# A nanobody against a bacterial transferase

The target is a transferase from Pseudomonadota, and the sequence shown may be just one domain of it.

Target sequence: MKASLRRRLWQPVKMLVSRLWGTRMVGGFVRGDGTWLPHTRLSNTTVVFARERLDVGDHVFIGHFSVLDATYGLRIGEGCQIGFFTGIFTHSSHAAIRLYGREYVRVPEKKAYFTAPVDIGDYCFVGAHATLLPGTRLGRGSIVSAYSLVSGEHPDFAILAGQPAKVVGDTRRMDERLLREHPELMPFYEAWAGGLPGALMAADAAAETVAPPMPSPTAPTSTARSGPSSASPTTPSSSP

The site spans short strands and neighboring loops, where many acidic and basic side chains lie among a few nonpolar ones. The binder is a nanobody, with loops CDR1, CDR2 and CDR3 on a framework. Residues are numbered sequentially along each chain, without an antibody scheme.

Starting nanobody: EVQLVESGGGLVQAGGSLRLSCVASGIKKLSDFMAWYRQPPGNERDWVATINRRWTIYADSVKGRFTVSRDNAKNTLYLQMNSLEPEDTATYYCWDFARRIWGQGTLVTVSS

Modelled complex:
């Protein structure tokens, strides 16, 4: 048997064996309260502080090389995807280390020690290298663009970008256009989102009957640009 | 429709105590993950305490003075507030993490 054919025949076996010994995201996750989440996946390269205080929903993906600080409570809603190299923090000692100096490690209850829970709504996407500071609250269906620094409270369906992050768009505009192209997905979207606003639905119906070229809306997750597809149609359009 | 209704607020002198209630209607059981927040006059909403089946966590400003508890038979979340200070003056809200709903709020005023 030729050496290349032998290697080709053995490659599936090598791949299977390597999965048994390597780093992996095993399906399933046991939440801190003991609940089994069969569809939630956590990378073994991600560090979770105070795991018992992490309230994560099912169907969640938490990517590689991230830090999840649940010390003061962290909720991650159903269906979220947390990108690689993210940081989510519920406390900060940045002032206390200066005020206490060498006494910092000896004082159990510290003044100027900032703590607050983080709350991430259902079906959010947190882009790679994003950082969520203590007290951050993301509304459901939101996107945090890559490299964003997020603090404070933000509405449902927000697209957040920047350092500090600001709301730069609404995920429902892109989702409306995609659902017109793929109407069979509407029941799945409505199951968690509750439907699109009536004004958007009315505009969609009118656009479908006319079918003009579609302007490019807000970029999808992370830093994607509205490239050539934003080339200025002057009328509403539903073309992806 | 699911609603959260807070009650038990009022005027109290510094050093006094109040017990707030948050009653859930339109559902059979409170969510496991619930919280109390407060909004001082003219300020942003501050986190006070969180309760889950296995643990409770308090903000440092209220630790040792406030206690969160729940009665699942009555669909009620409680906040026992002891040793009240004027800085505790705020409208107090309960929050349901899973359903993402706020209560209407109950005003607590602590006089010096």
């Amino acid at each position: 048997m030729k050496a290349s054919l032998r290697r080709r025949l053995w490659q599936p076996v090598k791949m299977l064996v390597s999965r048994l010994w390597g780093t992996r995201m095993v399906g399933g996750f046991v939440r801190g309260d003991g609940t089994w989440l069969p569809h939630t996946r956590l990378s073994n390269t991600t560090v979770v502080f105070a795991r018992e205080r992490l309230d994560v929903g099912d169907h969640v993906f938490i990517g590689h090389f991230s830090v999840l600080d649940a010390t003061y409570g962290l909720r991650i809603g159903e269906g979220c995807q947390i990108g690689f190299f993210t940081g989510i923090f519920t406390h900060s000692s940045h002032a206390a280390i200066r005020l206490y100096g060498r006494e910092y490690v000896r004082v159990p209850e510290k003044k100027a020690y900032f703590t607050a829970p983080v709350d991430i709504g259902d079906y959010c996407f947190v882009g790679a290298h994003a950082t969520l500071l203590p007290g951050t609250r993301l509304g459901r269906g939101s996107i945090v663009s890559a490299y964003s620094l997020v603090s404070g409270e933000h509405p449902d369906f927000a697209i957040l970008a920047g350092q500090p992050a600001k709301v730069v768009g609404d995920t429902r505009r892109m989702d409306e256009r995609l659902l017109r192209e793929h109407p069979e997905l509407m029941p799945f979207y409505e199951a968690w989102a509750g439907g699109l606003p009536g004004a958007l639905m009315a505009a969609d119906a009118a656009a479908e009957t006319v079918a003009p070229p579609m302007p490019s809306p807000t970029a999808p997750t992370s830093t994607a640009r509205s490239g050539p597809s934003s080339a200025s149609p002057t009328t509403p359009s539903s073309s992806p | 429709e699911v609603q959260l209704v807070e009650s038990g607020g009022g005027l109290v002198q510094a050093g006094g105590s109040l017990r707030l209630s948050c009653v859930a209607s339109g559902i059979k059981k409170l969510s496991d993950f619930m919280a109390w927040y407060r909004q001082p006059p003219g300020n942003e909403r501050d986190w006070v305490a969180t309760i889950n089946r296995r643990w409770t966590i308090y903000a440092d400003s209220v630790k040792g003075r406030f206690t969160v508890s729940r009665d699942n038979a009555k669909n009620t979340l409680y906040l026992q507030m002891n040793s009240l200070e004027p800085e505790d003056t705020a409208t107090y809200y309960c929050w349901d993490f899973a359903r993402r709903i706020w209560g209407q709020g109950t005003l607590v005023t602590v006089s010096s």

Every structure and binding outcome here is a computational prediction, not a measurement. Each step makes substitutions in the working design, the best one so far, and is compared with it.

## The CDR2 and CDR3 contacts

Step 1 makes W55L and F97R, and my read is a large loss in predicted affinity. The binder's Trp55 originally packs on target Arg53 and hydrogen-bonds to the backbone of target Glu52, while its Phe97 lies against target Arg75 and Asp119. The variant cannot be placed reliably, so its contacts are unknown. Giving up both aromatic rings and bringing a positive charge toward Arg75 are plausible costs. The starting design stays.

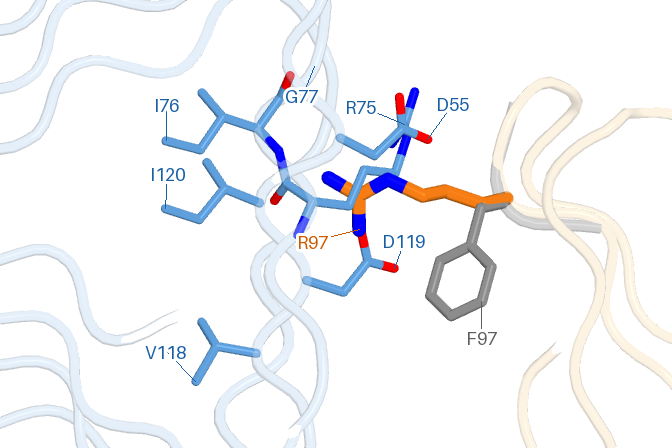
F97R, laid onto the earlier pose near target Arg75 and Asp119, with the old side chain gray, the new one orange and target residues blue. The close-ups each come from a single predicted structure, whose polar contacts are dashed; a bond that most other predictions lack is treated as absent in the text.

With I57E and R100H in place, step 2 is predicted to bind far worse. In the working design, Ile57 rests on target Arg53 and Tyr72, and Arg100 forms a salt bridge with target Asp119. Again no dependable pose emerges. Glutamate may suit a nonpolar contact poorly, and histidine, shorter and mostly neutral, is unlikely to keep the bridge. Both are discarded.

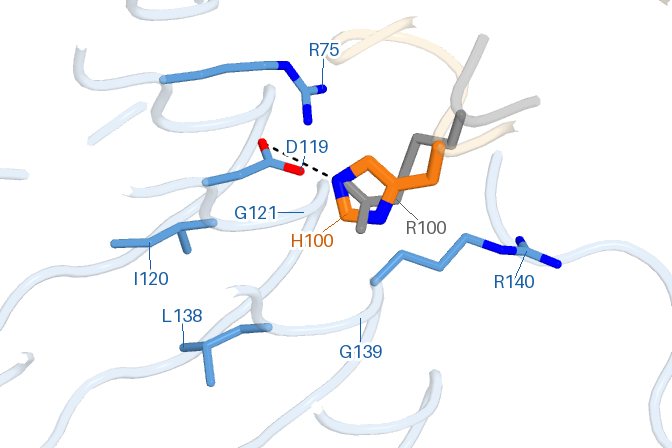
R100H near target Arg75, Asp119 and Leu138.

Step 3 tries R54Q and W55Y, which leave the working design the better predicted binder. The binder's Arg54 had touched target Asp33 and hydrogen-bonded to its backbone. This variant's placement is also uncertain. Tyrosine may cover less than the larger tryptophan ring, but the effects cannot be separated, and neither substitution is kept.

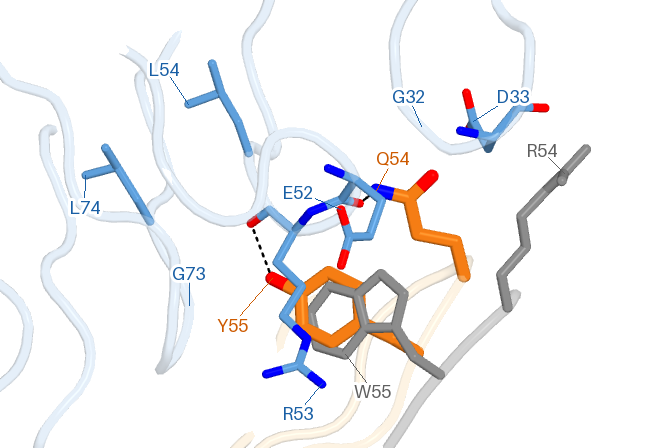
R54Q and W55Y near target Asp33, Glu52 and Arg53.

## CDR1 and the target's aspartates

Under D32R and F33M, step 4, predicted binding improves greatly. The binder's Asp32 sat near target Asp33, one negative charge beside another. Arg32 instead forms a salt bridge with target Asp55 and packs on target Arg31, despite their shared charge. Met33 keeps the phenylalanine's contact with Asp55 and trades target Arg75 for Gly73.

Elsewhere, binder Tyr37 loses its hydrogen bond to target Arg137, and binder Arg53 loses both its bridge to Asp33 and its unfavorable proximity to Arg31. Replacing repulsion with attraction at position 32 is a likely benefit, although methionine may contribute. Both substitutions carry forward.

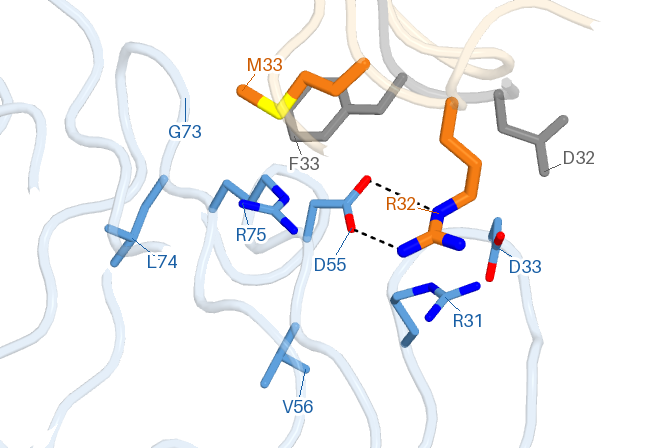
D32R and F33M near target Arg31, Asp33, Asp55 and Arg75.

## Side chains and backbone around CDR2 and CDR3

Adding N52S, I57V and R100Q in step 5 should tighten predicted binding. Ser52 gives up the asparagine's hydrogen bond to target Asp55, while Val57 preserves the packing on target Arg53 and Tyr72. Gln100 surrenders salt bridges with target Asp119 and Asp156, but hydrogen-bonds to Asp119 and to the target backbone at Leu138 and now Arg140.

The binder's Met33 also reaches target Leu74 and Arg75, and its Tyr37 regains Arg137. A neutral amide, able to donate and accept hydrogen bonds, may suit a spot bordered by both charges. All three substitutions are kept.

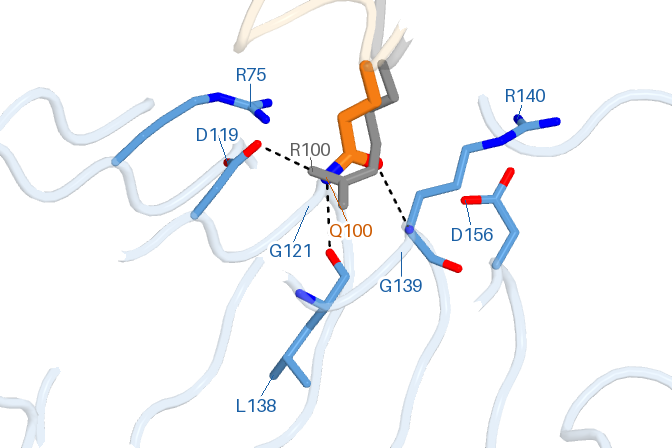
R100Q near target Asp119, Leu138, Arg140 and Asp156.

## CDR1 and the edge of CDR3

Step 6 makes R32S and A98S, and I read it as a steep drop in predicted affinity. Ser32 only grazes target Asp55, losing the salt bridge and the packing on target Arg31. The binder's position 98 has little contact with target Arg75 either way. Serine's short reach at 32 is therefore the likelier cause, and the working design stands.

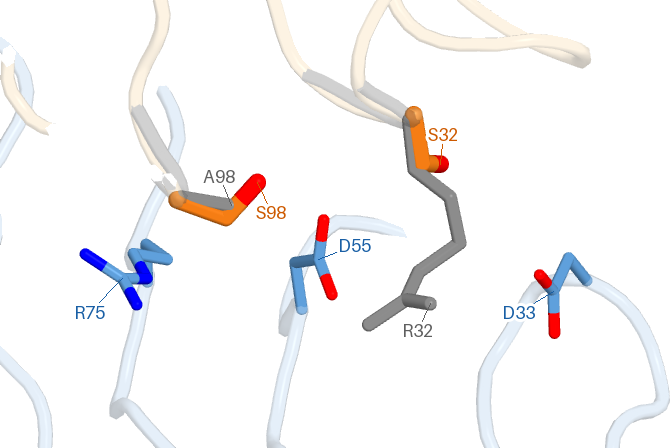
R32S and A98S near target Asp55 and Arg75, with the old binder laid onto the new pose.

With K29E and A98G, step 7 is predicted to bind better. The binder's position 29 has no lasting target contact before or after, and Gly98, like alanine, only brushes target Arg75. Binder Gln100 gains packing on target Asp119, while Tyr37 again loses its hydrogen bond. These contacts do not explain the gain. Both substitutions join the working design.

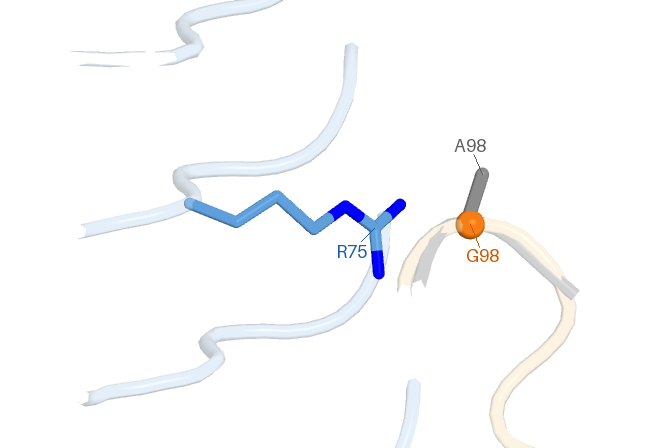
A98G beside target Arg75.

## The body of CDR3

Step 8 combines W95P, F97Y, G98N and Q100R, and falls far behind the working design in predicted binding. Binder Trp95 had hydrogen-bonded to target Asp119 and packed on target Arg137; proline does neither. Tyr97 loses the phenylalanine's contacts with target Arg75 and Pro117, lying against Asp119 and Arg137 instead, and framework Trp102 leaves Arg137.

Asn98 hydrogen-bonds to Arg75. Arg100 bridges to target Asp119 and Asp156, but sits near the positive Arg75 and Arg137 and drops the glutamine's backbone bonds. These and other new polar contacts apparently cannot repay the disrupted packing. Nothing is kept.

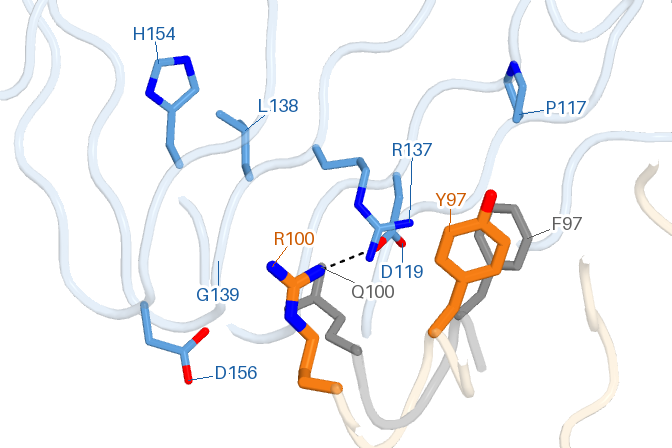
Q100R and F97Y near target Pro117, Asp119, Arg137 and Asp156.

## The tip of CDR2

Predicted binding improves under step 9's S52G, R53T, R54G and R99H. The binder's Thr53 packs on target Asp33, where its arginine no longer made steady contact, while Gly54 gives up its predecessor's contacts with that aspartate. Binder positions 52 and 99 stay clear of the target.

Binder Tyr37 recovers its bond to target Arg137, but Trp55 and Gln100 lose theirs to the target's Glu52 backbone and Asp119, respectively. Shedding positive charge beside an arginine-rich surface might help, though the contacts offer no clear explanation. All four carry forward.

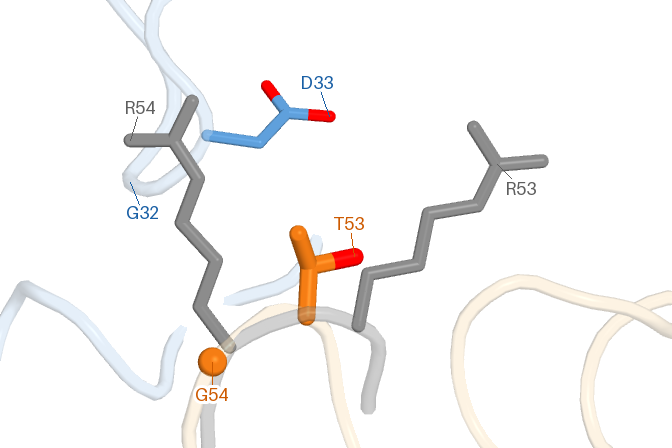
R54G and R53T near target Gly32 and Asp33.

## CDR1 and CDR3 across the strands

Introducing R32Q, F97Q and Q100E in step 10 should make predicted binding much weaker. Gln32 hydrogen-bonds to target Arg31 but loses the bridge to target Asp55. Gln97 keeps the backbone hydrogen bond to target Arg75 without the ring's packing. Glu100 bridges to Arg75, yet lies near target Asp119, Asp122 and Asp156, which probably repel it. The pose shifts, binder Trp102 leaves target Glu153, and the set is rejected.

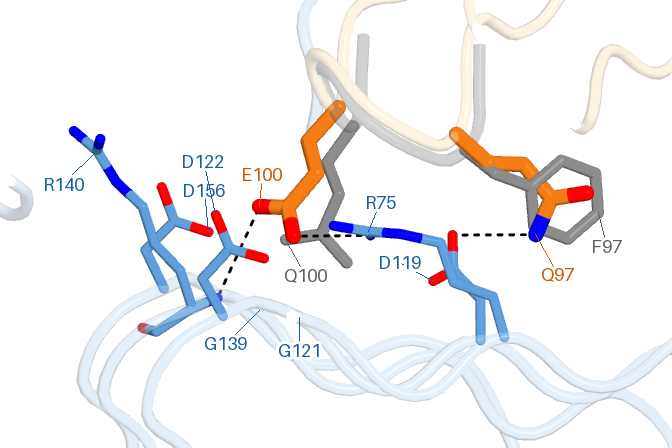
Q100E and F97Q near target Arg75, Asp119, Asp122 and Asp156.

My read on step 11, with R32H, M33A, T53K and W95Q, is a large predicted loss. His32 touches target Asp55 without a salt bridge. Ala33 hardly reaches Asp55, whereas methionine also covered target Gly73, Leu74 and Arg75. Lys53 still packs on target Asp33, and Gln95 keeps contact with target Arg137, adding a hydrogen bond, but loses Asp119. The binder shifts, plausibly because the shorter CDR1 side chains anchor it less well. None is kept.

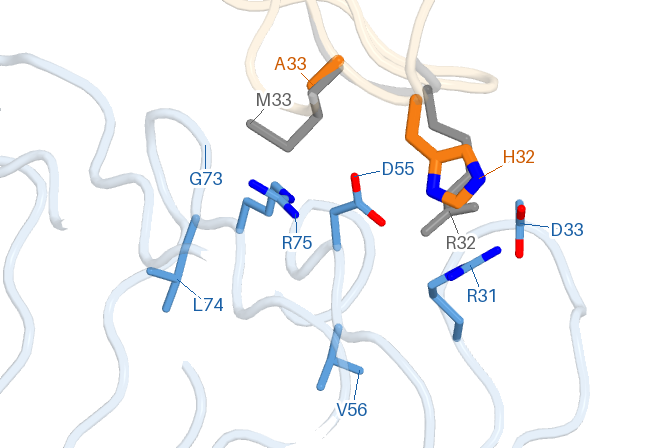
R32H and M33A near target Arg31, Asp55, Leu74 and Arg75.

## The nonpolar contacts of CDR3 and CDR2

With T50S, Y58N, F97L and G98N, step 12 is expected to bind far worse. Binder positions 50 and 58 only skim the target before and after. Leu97 retains target Arg75 and Asp119 but misses Pro117. Asn98 again hydrogen-bonds to Arg75, while binder Met33 loses most of its packing. Leucine may fill this space less well than a flat ring. The working design is unchanged.

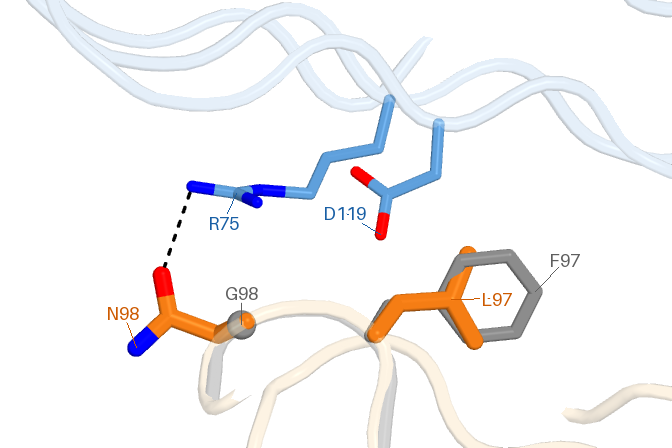
F97L and G98N near target Arg75 and Asp119, with the old binder laid onto the new pose.

Step 13 tries T53V and F97W, leaving the working design far ahead in predicted binding. Val53 touches target Asp33 as threonine did. Trp97 keeps the phenylalanine's contacts and adds target Val118, but the pose shifts: binder Trp95 and Gln100 lose contacts with target Asp119, and Trp102 loses its hydrogen bond to target Glu153. The bigger ring may displace its neighbors. Both are dropped.

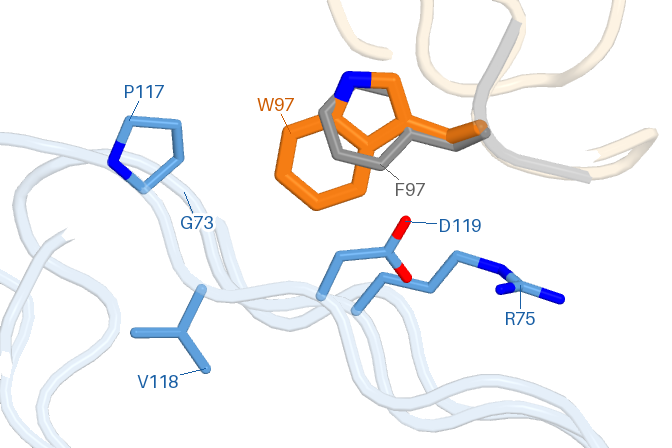
F97W near target Arg75, Pro117, Val118 and Asp119, with the old binder laid onto the new pose.

Under T50A and V57L, step 14, predicted binding is about the same. Ala50 loses only marginal contact, and Leu57 packs on target Arg53 and Tyr72 just as valine does. Framework Trp47 gains a hydrogen bond to the backbone of target Thr115, while binder Met33 and Trp55 lose some packing. Position 57 seems to tolerate several branched side chains, but the working design stays.

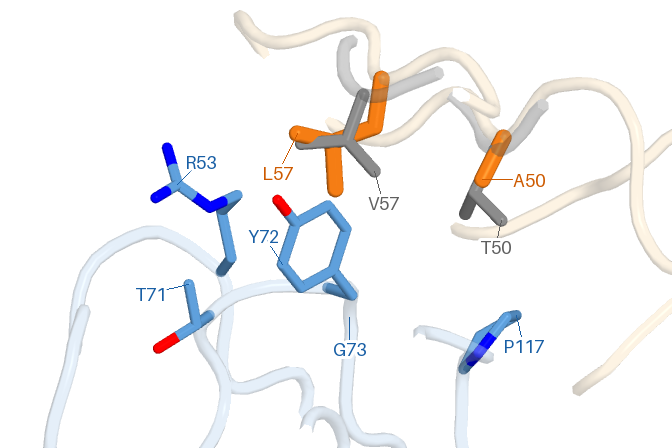
V57L and T50A near target Arg53, Tyr72 and Pro117.

Adding V57A and F97I in step 15 should weaken predicted binding. Ala57 keeps target Tyr72 but no longer reaches target Arg53. Ile97 misses target Pro117, and the backbone hydrogen bond to target Arg75 passes to binder Gly98. Binder Trp95 loses its bond to target Asp119 as Gln100 gains one. Reduced nonpolar coverage is a plausible cause, and neither substitution is kept.

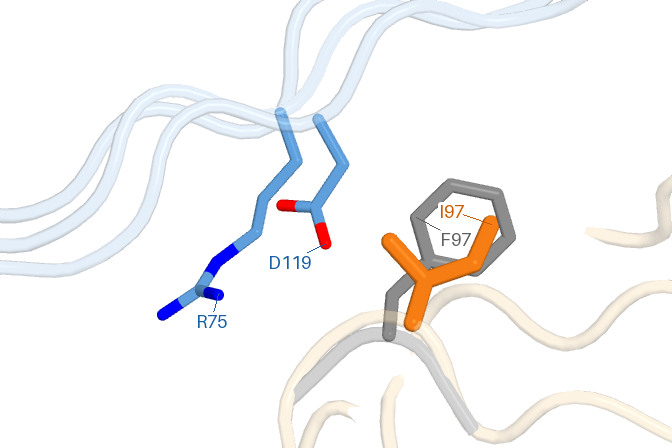
F97I near target Arg75 and Asp119, with the old binder laid onto the new pose.

## The whole interface

The best design comes from step 9 and accumulates steps 4, 5, 7 and 9. It has a confidently modeled interface and is predicted to bind far better than the start.

Final nanobody: EVQLVESGGGLVQAGGSLRLSCVASGIKELSRMMAWYRQPPGNERDWVATIGTGWTVYADSVKGRFTVSRDNAKNTLYLQMNSLEPEDTATYYCWDFGHQIWGQGTLVTVSS

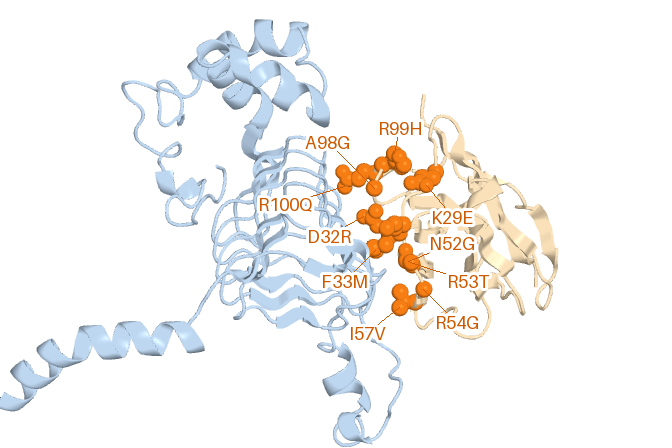
The final complex, with the target pale blue, the binder pale orange and side chains that differ from the start as orange spheres.

Because substitutions always came in groups, preferences at single positions remain inferences. In CDR1, the predictions favor a long positive side chain at 32 to reach target Asp55, with methionine at 33 spanning target Gly73 to Arg75. In CDR2, they favor keeping Trp55 and a branched nonpolar residue at 57, against target Arg53 and Tyr72. In CDR3, they favor Trp95 by target Asp119 and Arg137, Phe97 across target Arg75, Pro117 and Asp119, and neutral Gln100 bonding to the target backbone. Framework Tyr37, Trp47, Lys63 and Trp102, never varied, complete the interface.

The predictions discourage shortening the binder's side chains at 32 and 33, replacing Trp95 or Phe97, enlarging position 98, and placing either charge at 100. On this mixed-charge surface, they favor preserving close packing over adding salt bridges beside like-charged neighbors.